A phenylalanine in a loop of the target, a DUF3081 family protein, marked the site studied here, alongside a helix bearing both greasy and charged side chains. The binder was a nanobody, numbered sequentially along its chain rather than by an antibody scheme. All structures and binding changes came from a predictive model, not from experiments.

Target sequence: MDNKLTIKEFLRVFDCVRSSGKLLDNRYVLDEISAWHDYDGYTCWLGYKDVTVTLMFHGSLKIEFDKSSNYSDFTNQCLAMITANHSVKES

Starting nanobody, the initial lead: QVQLQESGGGLVQAGGSLRLSCAASGTTDGILESGWYRQAPGKEREFVATIVLDVMPHYADSVKGRFTISRDNAKNTVYLQMNSLKPEDTAVYYCAVDEDYGDDWDYWGQGTQVTVSS

Co-folded model of the target and the binder:
């Protein structure tokens, strides 16, 4: 509850992982967070251990995990990634 | 802030194609959603297409299958490929961008005229 990921935060992380991550099997990976989308780009995902977050075509997040500690770790990593990139400007 | 500049409009015969470009400049690293709208004389501005980053395109029913939105994130430019153009596609086309998903548009371009003759 305390660190529910917003769609804006999802998109910031998604963009960061795809811009700075390493491409492995059609997924970009940065700091153990993976980012991918379907063939047509209508659905986007972030993955981390057993955590999968899906951004649906009509603008809602579907959050799935087995261990709540993994979700807590995931959200902390997302916020850290956003904070680190927030102060960096593209040139 | 963000400045948007559309280009690629013009006069084209029905059945033809045009590609519109919308180049963003300024503080563009916050852009999440981009879109195209159009306004014909005497009508309200209407939705054409949106895209989130370079994924998740959405289209108005009237343009599905004929128009394609895309974005080059490195160039901060969003495109609208318009195929199988009809006289009813005649309008001023505006691009818009937003730093929040699904909310009001933060910035608008000045528009580019598309005229489709029969």
């Amino acid at each position: 509850m305390d660190n529910k990921l917003t769609i804006k935060e999802f998109l910031r992380v998604f963009d960061c992982v795809r811009s700075s991550g390493k491409l492995l099997d059609n997924r970009y990976v940065l700091d153990e967070i993976s980012a991918w989308h379907d063939y047509d780009g209508y659905t986007c995902w972030l993955g981390y251990k057993d955590v999968t977050v899906t951004l649906m075509f009509h603008g809602s997040l579907k959050i799935e995990f087995d261990k709540s500690s993994n979700y807590s770790d995931f959200t902390n990593q997302c916020l850290a990634m956003i904070t680190a990139n927030h102060s960096v400007k593209e040139s | 802030q963000v400045q948007l500049q559309e280009s690629g409009g013009g006069l084209v015969q029905a059945g033809g194609s045009l590609r519109l470009s919308c180049a963003a400049s300024g503080t563009t690293d916050g852009i999440l959603e981009s879109g195209w709208y159009r306004q014909a004389p005497g009508k309200e501005r209407e939705f054409v297409a949106t895209i989130v980053l370079d994924v998740m395109p959405h289209y108005a029913d009237s343009v599905k299958g004929r128009f394609t939105i895309s974005r080059d994130n490195a160039k901060n430019t969003v495109y609208l490929q318009m195929n199988s153009l009809k006289p009813e596609d005649t309008a001023v086309y505006y691009c818009a961008v937003d730093e929040d998903y699904g909310d009001d548009w933060d910035y608008w371009g000045q528009g580019t005229q598309v005229t489709v003759s029969s």

## Design 1: V52→P, E99→D, D100→E

In the binder, V52 rested against target L11, E99 grazed target K8 and R12, and D100 formed a salt bridge with that same lysine. Replacing all three was expected to hurt badly, and they were left as they were. No reliable pose emerged; proline may have distorted CDR2, but its effect was not isolated.

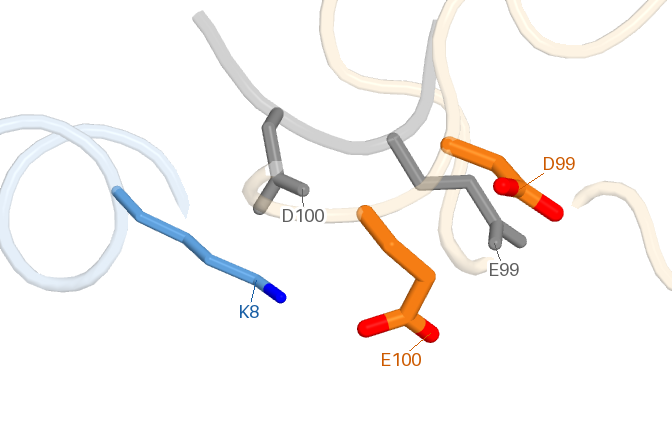
D100→E and E99→D overlaid on the earlier pose near target K8, with old side chains gray, new ones orange and target residues blue. Here and below, any dashes link polar atoms that lie close in one sampled model; the description keeps to bonds found in a majority of the models.

## Design 2: D54→Y

Binder D54, in CDR2, formed a salt bridge with R18 on the target helix. Tyrosine there was expected to reduce affinity and was dropped. The model could not place this binder confidently, perhaps because the charge pair was gone.

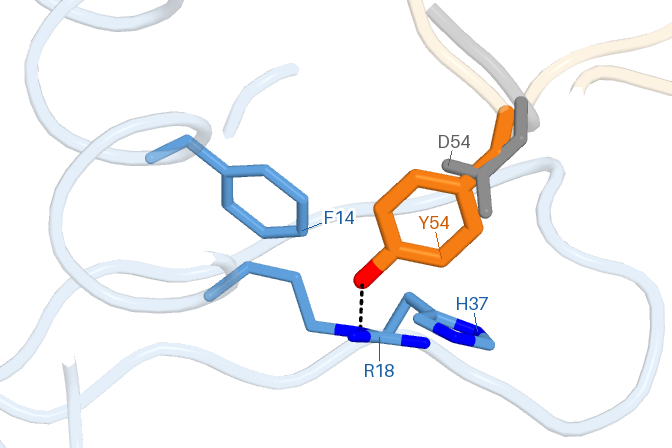
D54→Y beside target F14, R18 and H37.

## Design 3: D100→N

This CDR3 replacement neutralized the acid paired with target K8. Predicted binding hardly changed, so the current lead stood. Asparagine hydrogen-bonded to the lysine, suggesting that a neutral polar partner sufficed.

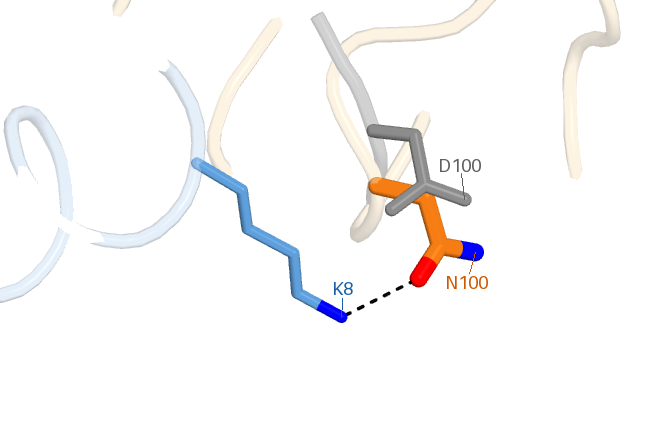
D100→N beside target K8.

## Design 4: Y101→N

Binder Y101 lay against target I7, L11 and G59. With asparagine, the design was less likely to bind, by the model, and was set aside. N101 made no lasting contact, and the bridge to target K8 shifted from binder D100 to D98. A small polar group probably covered this greasy patch poorly.

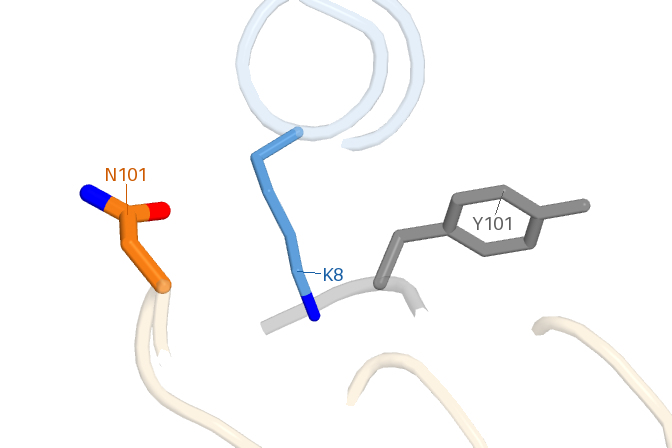
Y101→N near target K8, with the old binder overlaid on the new pose.

## Design 5: D54→L

Leucine took the place of the aspartate bridging to target R18. This was predicted to destabilize the complex greatly and was not kept. No trustworthy pose resulted, though leucine's inability to pair with arginine offered a likely explanation.

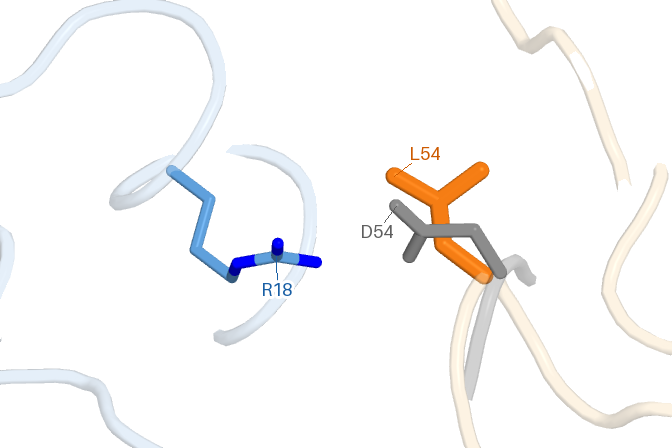
D54→L overlaid on the earlier pose beside target R18.

## Design 6: L32→R, V55→I

Binder L32 touched target K8, L11 and R12, while binder V55 nestled among target F14, H37, G41 and C44. The pair was expected to reduce affinity sharply and was discarded. The pose was uncertain. Arginine may have been repelled by the helix's positive charges, or isoleucine may have been crowded.

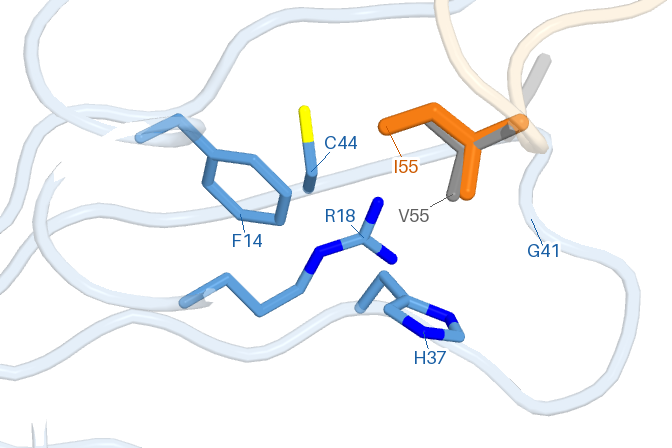
V55→I among target F14, R18, H37, G41 and C44.

## Design 7: H58→N

The binder's H58 leaned on target F57, the loop phenylalanine. Asparagine was expected neither to help nor to hurt, and histidine stayed. The new side chain touched the same ring, so that contact apparently did not require histidine.

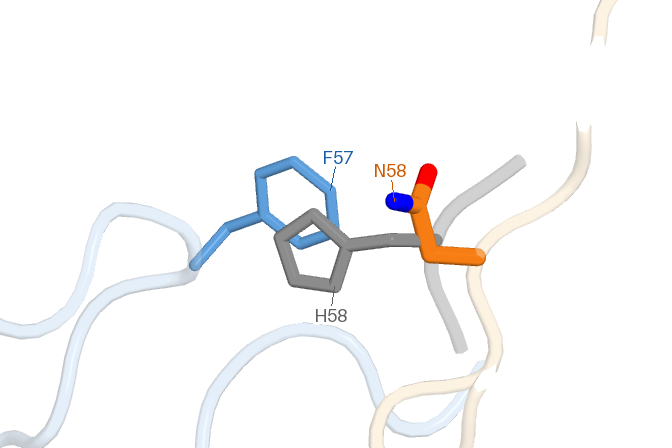
Binder H58→N beside target F57.

## Design 8: G30→I

Binder G30, in CDR1, hydrogen-bonded through its backbone to target R12. Isoleucine left predicted affinity about level and was not adopted. It packed against target R12 and D15; the arginine gained a bridge to binder D29 but lost contact with binder L32. These shifts may have cancelled out.

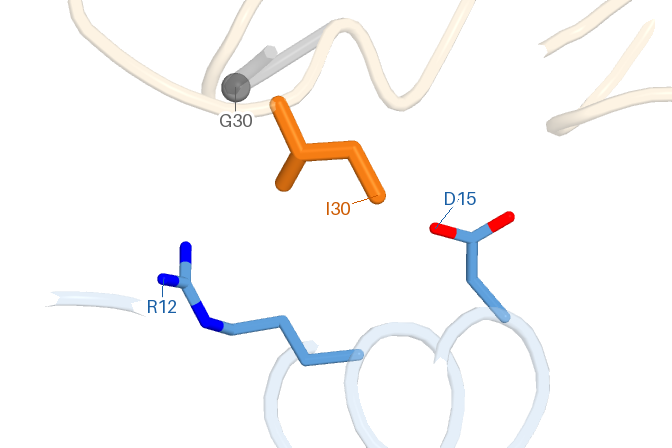
G30→I beside target R12 and D15.

## Design 9: D29→L, V52→A, L53→G

Binder D29 skimmed target R12 and K89. Binder V52 and L53 both met target L11, with L53 also reaching target F14 and D15. The design was far less likely to bind, by the model, and was rejected. It had no dependable pose; trimming two hydrophobic side chains plausibly removed packing against the helix.

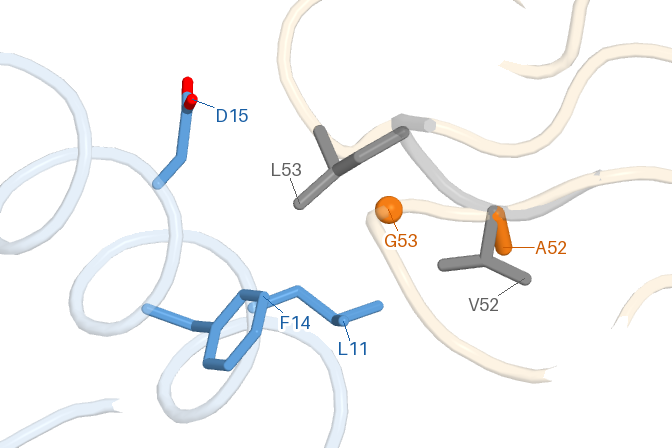
L53→G and V52→A overlaid on the earlier pose near target L11, F14 and D15.

## Design 10: D54→N, E99→D

Binder D54 paired with target R18, and binder E99 lightly brushed target K8 and R12. These replacements were expected to hurt, and neither was kept. Both new residues only grazed those partners, and binder D100 lost its bridge to target K8. Losing the charge at position 54 again seemed a likely contributor.

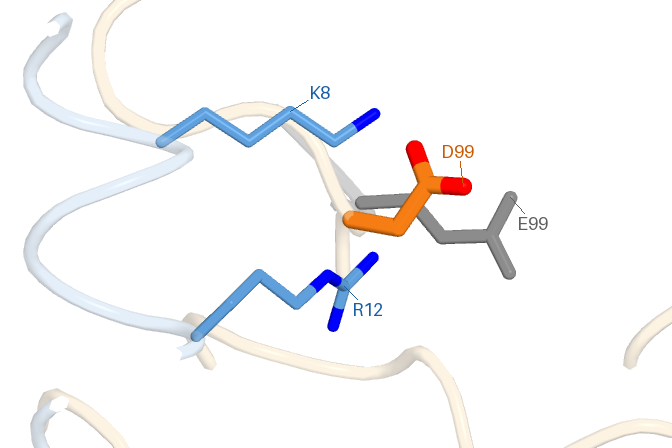
E99→D near target K8 and R12.

## Design 11: L53→F, V55→W

Aromatic rings replaced binder L53, which touched target L11, F14 and D15, and binder V55, which sat among target F14, H37, G41 and C44. They were predicted to destabilize the complex and were dropped. F53 lost target F14, W55 met target F14, R18 and C44, and binder M56 lost its backbone hydrogen bond to target G41. The added bulk probably displaced CDR2.

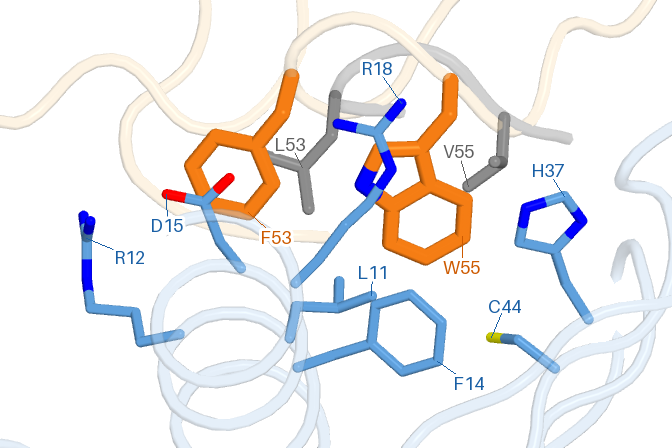
V55→W and L53→F near target L11, F14, D15, R18, H37 and C44.

## Design 12: D29→E, Y101→R

Binder D29 just reached target R12 and K89, while binder Y101 covered target I7, L11 and G59. The combination was expected to reduce affinity, leaving the current lead in place. E29 settled against target K89, but R101 scarcely met target I7 and L11, again suggesting that this patch preferred a less polar partner.

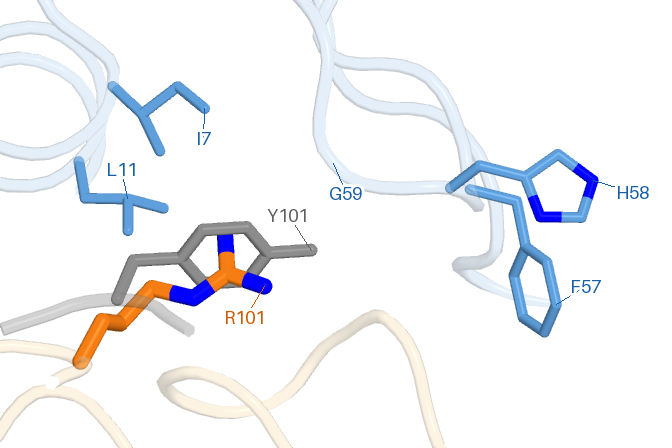
Y101→R near target I7, L11, F57, H58 and G59.

## Design 13: P57→W

Binder P57 rested on Y42 in a target loop. Tryptophan was expected to enhance affinity, and this design became the current lead. W57 spread over target Y39, D40 and G41, hydrogen-bonded to the D40 backbone, and took over the backbone bond to G41 from binder M56. That methionine gained packing against target G41 and T43. Broader coverage of the loop probably explained the gain.

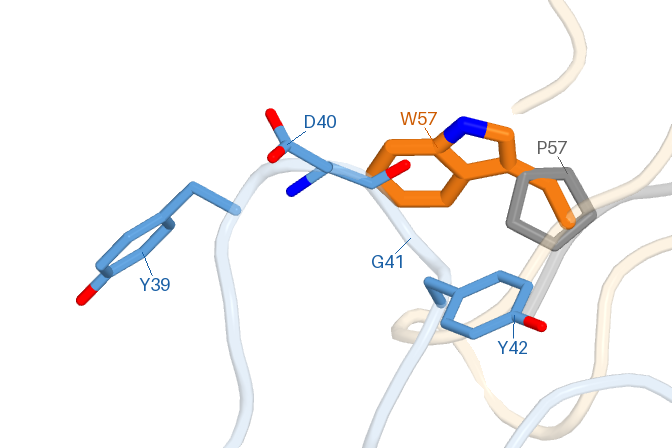
P57→W beside target Y39, D40, G41 and Y42.

## Design 14: D100→N, D103→G

Binder D100 packed and paired with target K8, whereas binder D103 had no consistent partner. The design was about as likely to bind as the current lead, by the model, and was not retained. A hydrogen bond from N100 again seemed to substitute for the salt bridge.

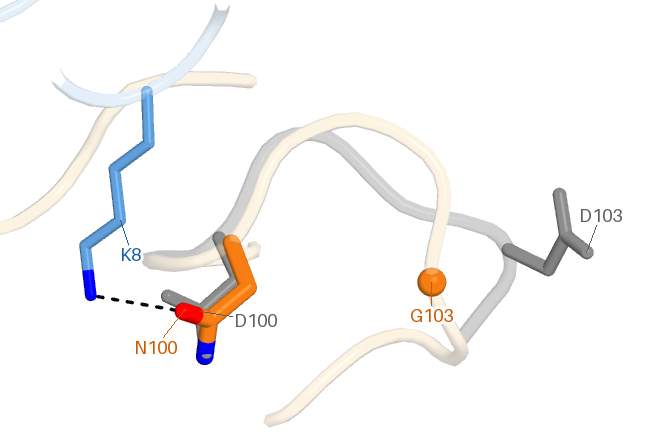
D100→N and D103→G with target K8.

## Design 15: G30→R, W57→P

Binder G30 offered its backbone to target R12, and binder W57 covered target Y39, D40 and G41. Replacing them was expected to hurt, so both stayed. R30 preserved the backbone bond, while proline returned to target Y42. Surrendering the tryptophan's reach was the likely cost, although arginine could have contributed.

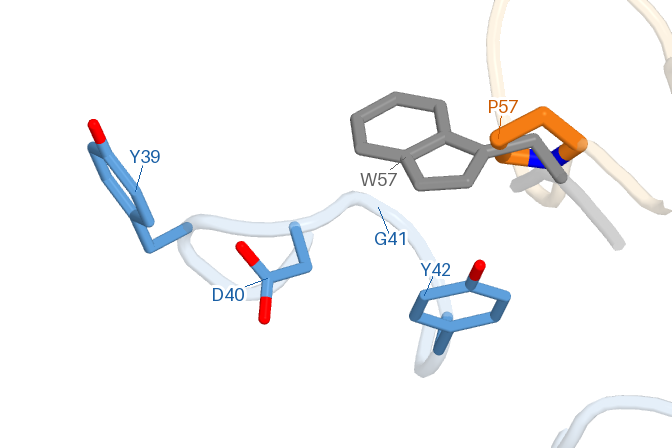
W57→P beside target Y39, D40, G41 and Y42.

## Design 16: D54→E, E99→L, D100→N

In the current lead, D54 and D100 bridged to target R18 and K8 respectively, and the E99 backbone bonded to target R12. Predicted stability was essentially unchanged, and the design was passed over. All three partners stayed engaged. E54 kept the salt bridge despite approaching negatively charged target D15, consistent with a need for an acid there.

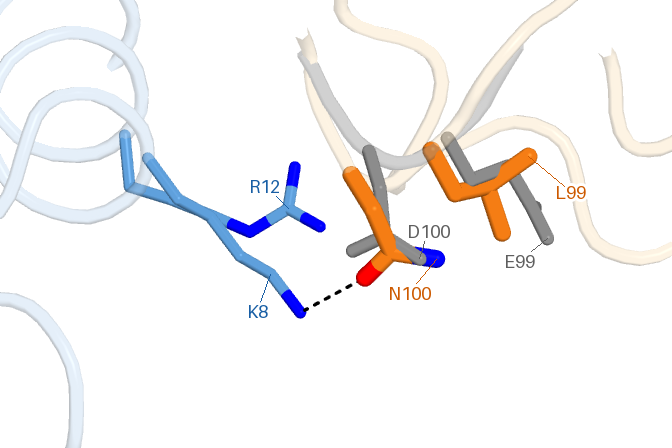
E99→L and D100→N near target K8 and R12.

## Design 17: G30→H, H58→G, D100→N

Binder G30, H58 and D100 contacted target R12, F57 and K8, respectively. Together the replacements were predicted to stabilize the complex, and all joined W57 in the current lead. H30 added packing to its backbone bond with target R12, G58 barely reached target F57, and N100 hydrogen-bonded to target K8. Binder W57 lost its bond to target D40. The histidine's packing may have helped, but no replacement could be credited alone.

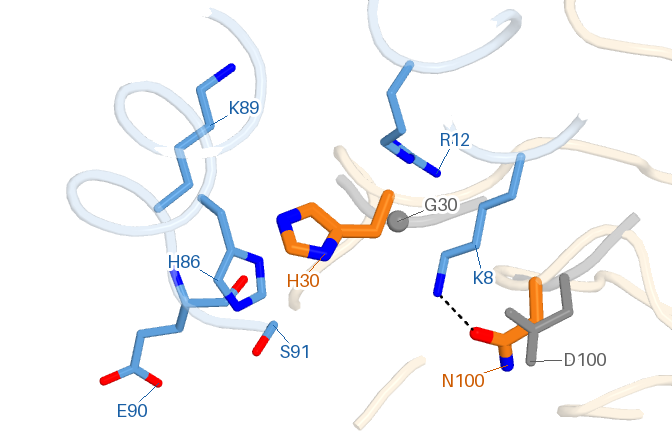
G30→H and D100→N with target K8, R12, H86 and K89.

## Design 18: E99→L, D103→G

Binder E99 now only skimmed target K8 and R12, and binder D103 still lacked a steady contact. The pair was expected to help and entered the current lead. The L99 backbone bonded to target R12, and binder H30 and E33 gained hydrogen bonds to target D15 and H58 respectively, while N100 lost its bond to target K8. Both replacements had appeared in neutral designs, so the benefit may have depended on their combination or surroundings.

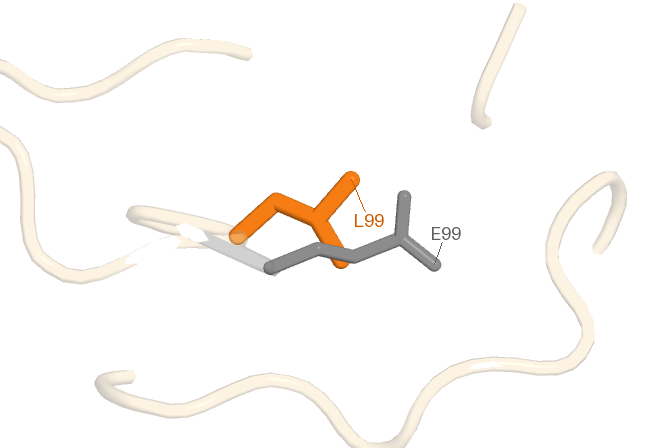
E99→L, with no target residue near enough to be drawn.

## Design 19: E33→D, L99→Y, Y101→M

Binder E33 packed against and hydrogen-bonded to target H58, the L99 backbone held target R12, and Y101 covered target I7 and L11. This set was expected to reduce affinity and was not kept. Y99 preserved the backbone bond and M101 still covered the patch, but D33 lost steady contact, and binder V52 and N100 let go of target F57 and R12. Aspartate may have been too short, though the causes could not be separated.

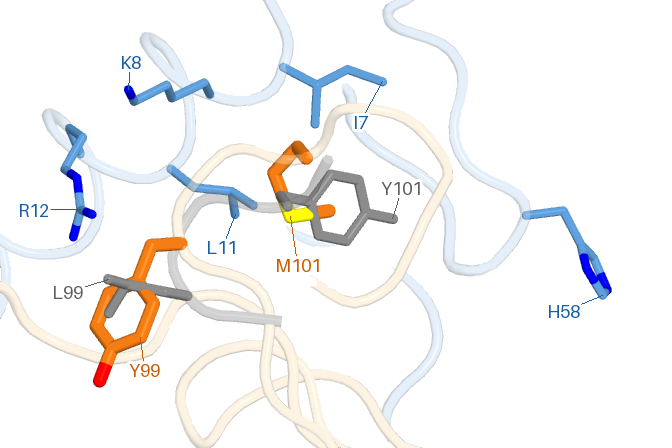
Y101→M and L99→Y near target I7, K8, L11, R12 and H58.

## What the predictions favored

Design 18 was the best overall, carrying G30→H, P57→W, H58→G, E99→L, D100→N and D103→G. By the model, it was far more likely to bind than the starting nanobody, and its interface was confidently predicted.

Final sequence: QVQLQESGGGLVQAGGSLRLSCAASGTTDHILESGWYRQAPGKEREFVATIVLDVMWGYADSVKGRFTISRDNAKNTVYLQMNSLKPEDTAVYYCAVDLNYGGDWDYWGQGTQVTVSS

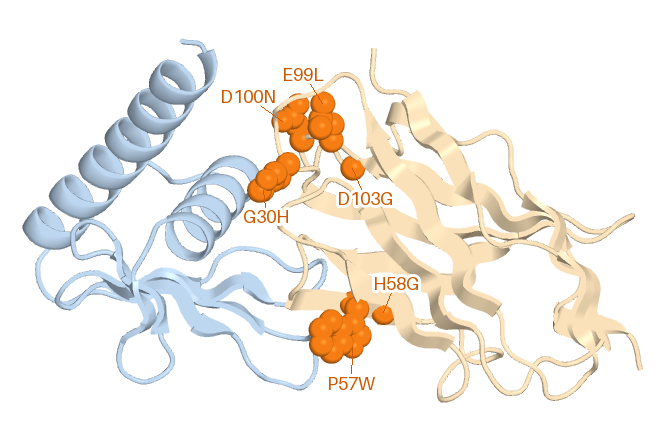
The whole final complex, with the target pale blue, the binder pale orange and side chains differing from the start as orange spheres.

The predictions favored an interface built around CDR2: an acid at binder position 54 facing target R18, and tryptophan at 57 across target D40 and G41. Binder M56, never replaced, packed broadly, reaching target Y42, C44 and F57. Aliphatic residues at binder positions 32, 52, 53 and 55 appeared to suit the surface around target L11 and F14, although they were changed only in combinations.

Around that core, the favored binder had tyrosine at 101 over target I7 and L11, aspartate or asparagine at 100 near target K8, and, more tentatively, histidine at 30 by target R12 and D15 and glutamate at 33 reaching target H58. The predictions argued against neutralizing binder position 54, putting asparagine or arginine at 101, and combinations that enlarged, stripped or charged the aliphatic core.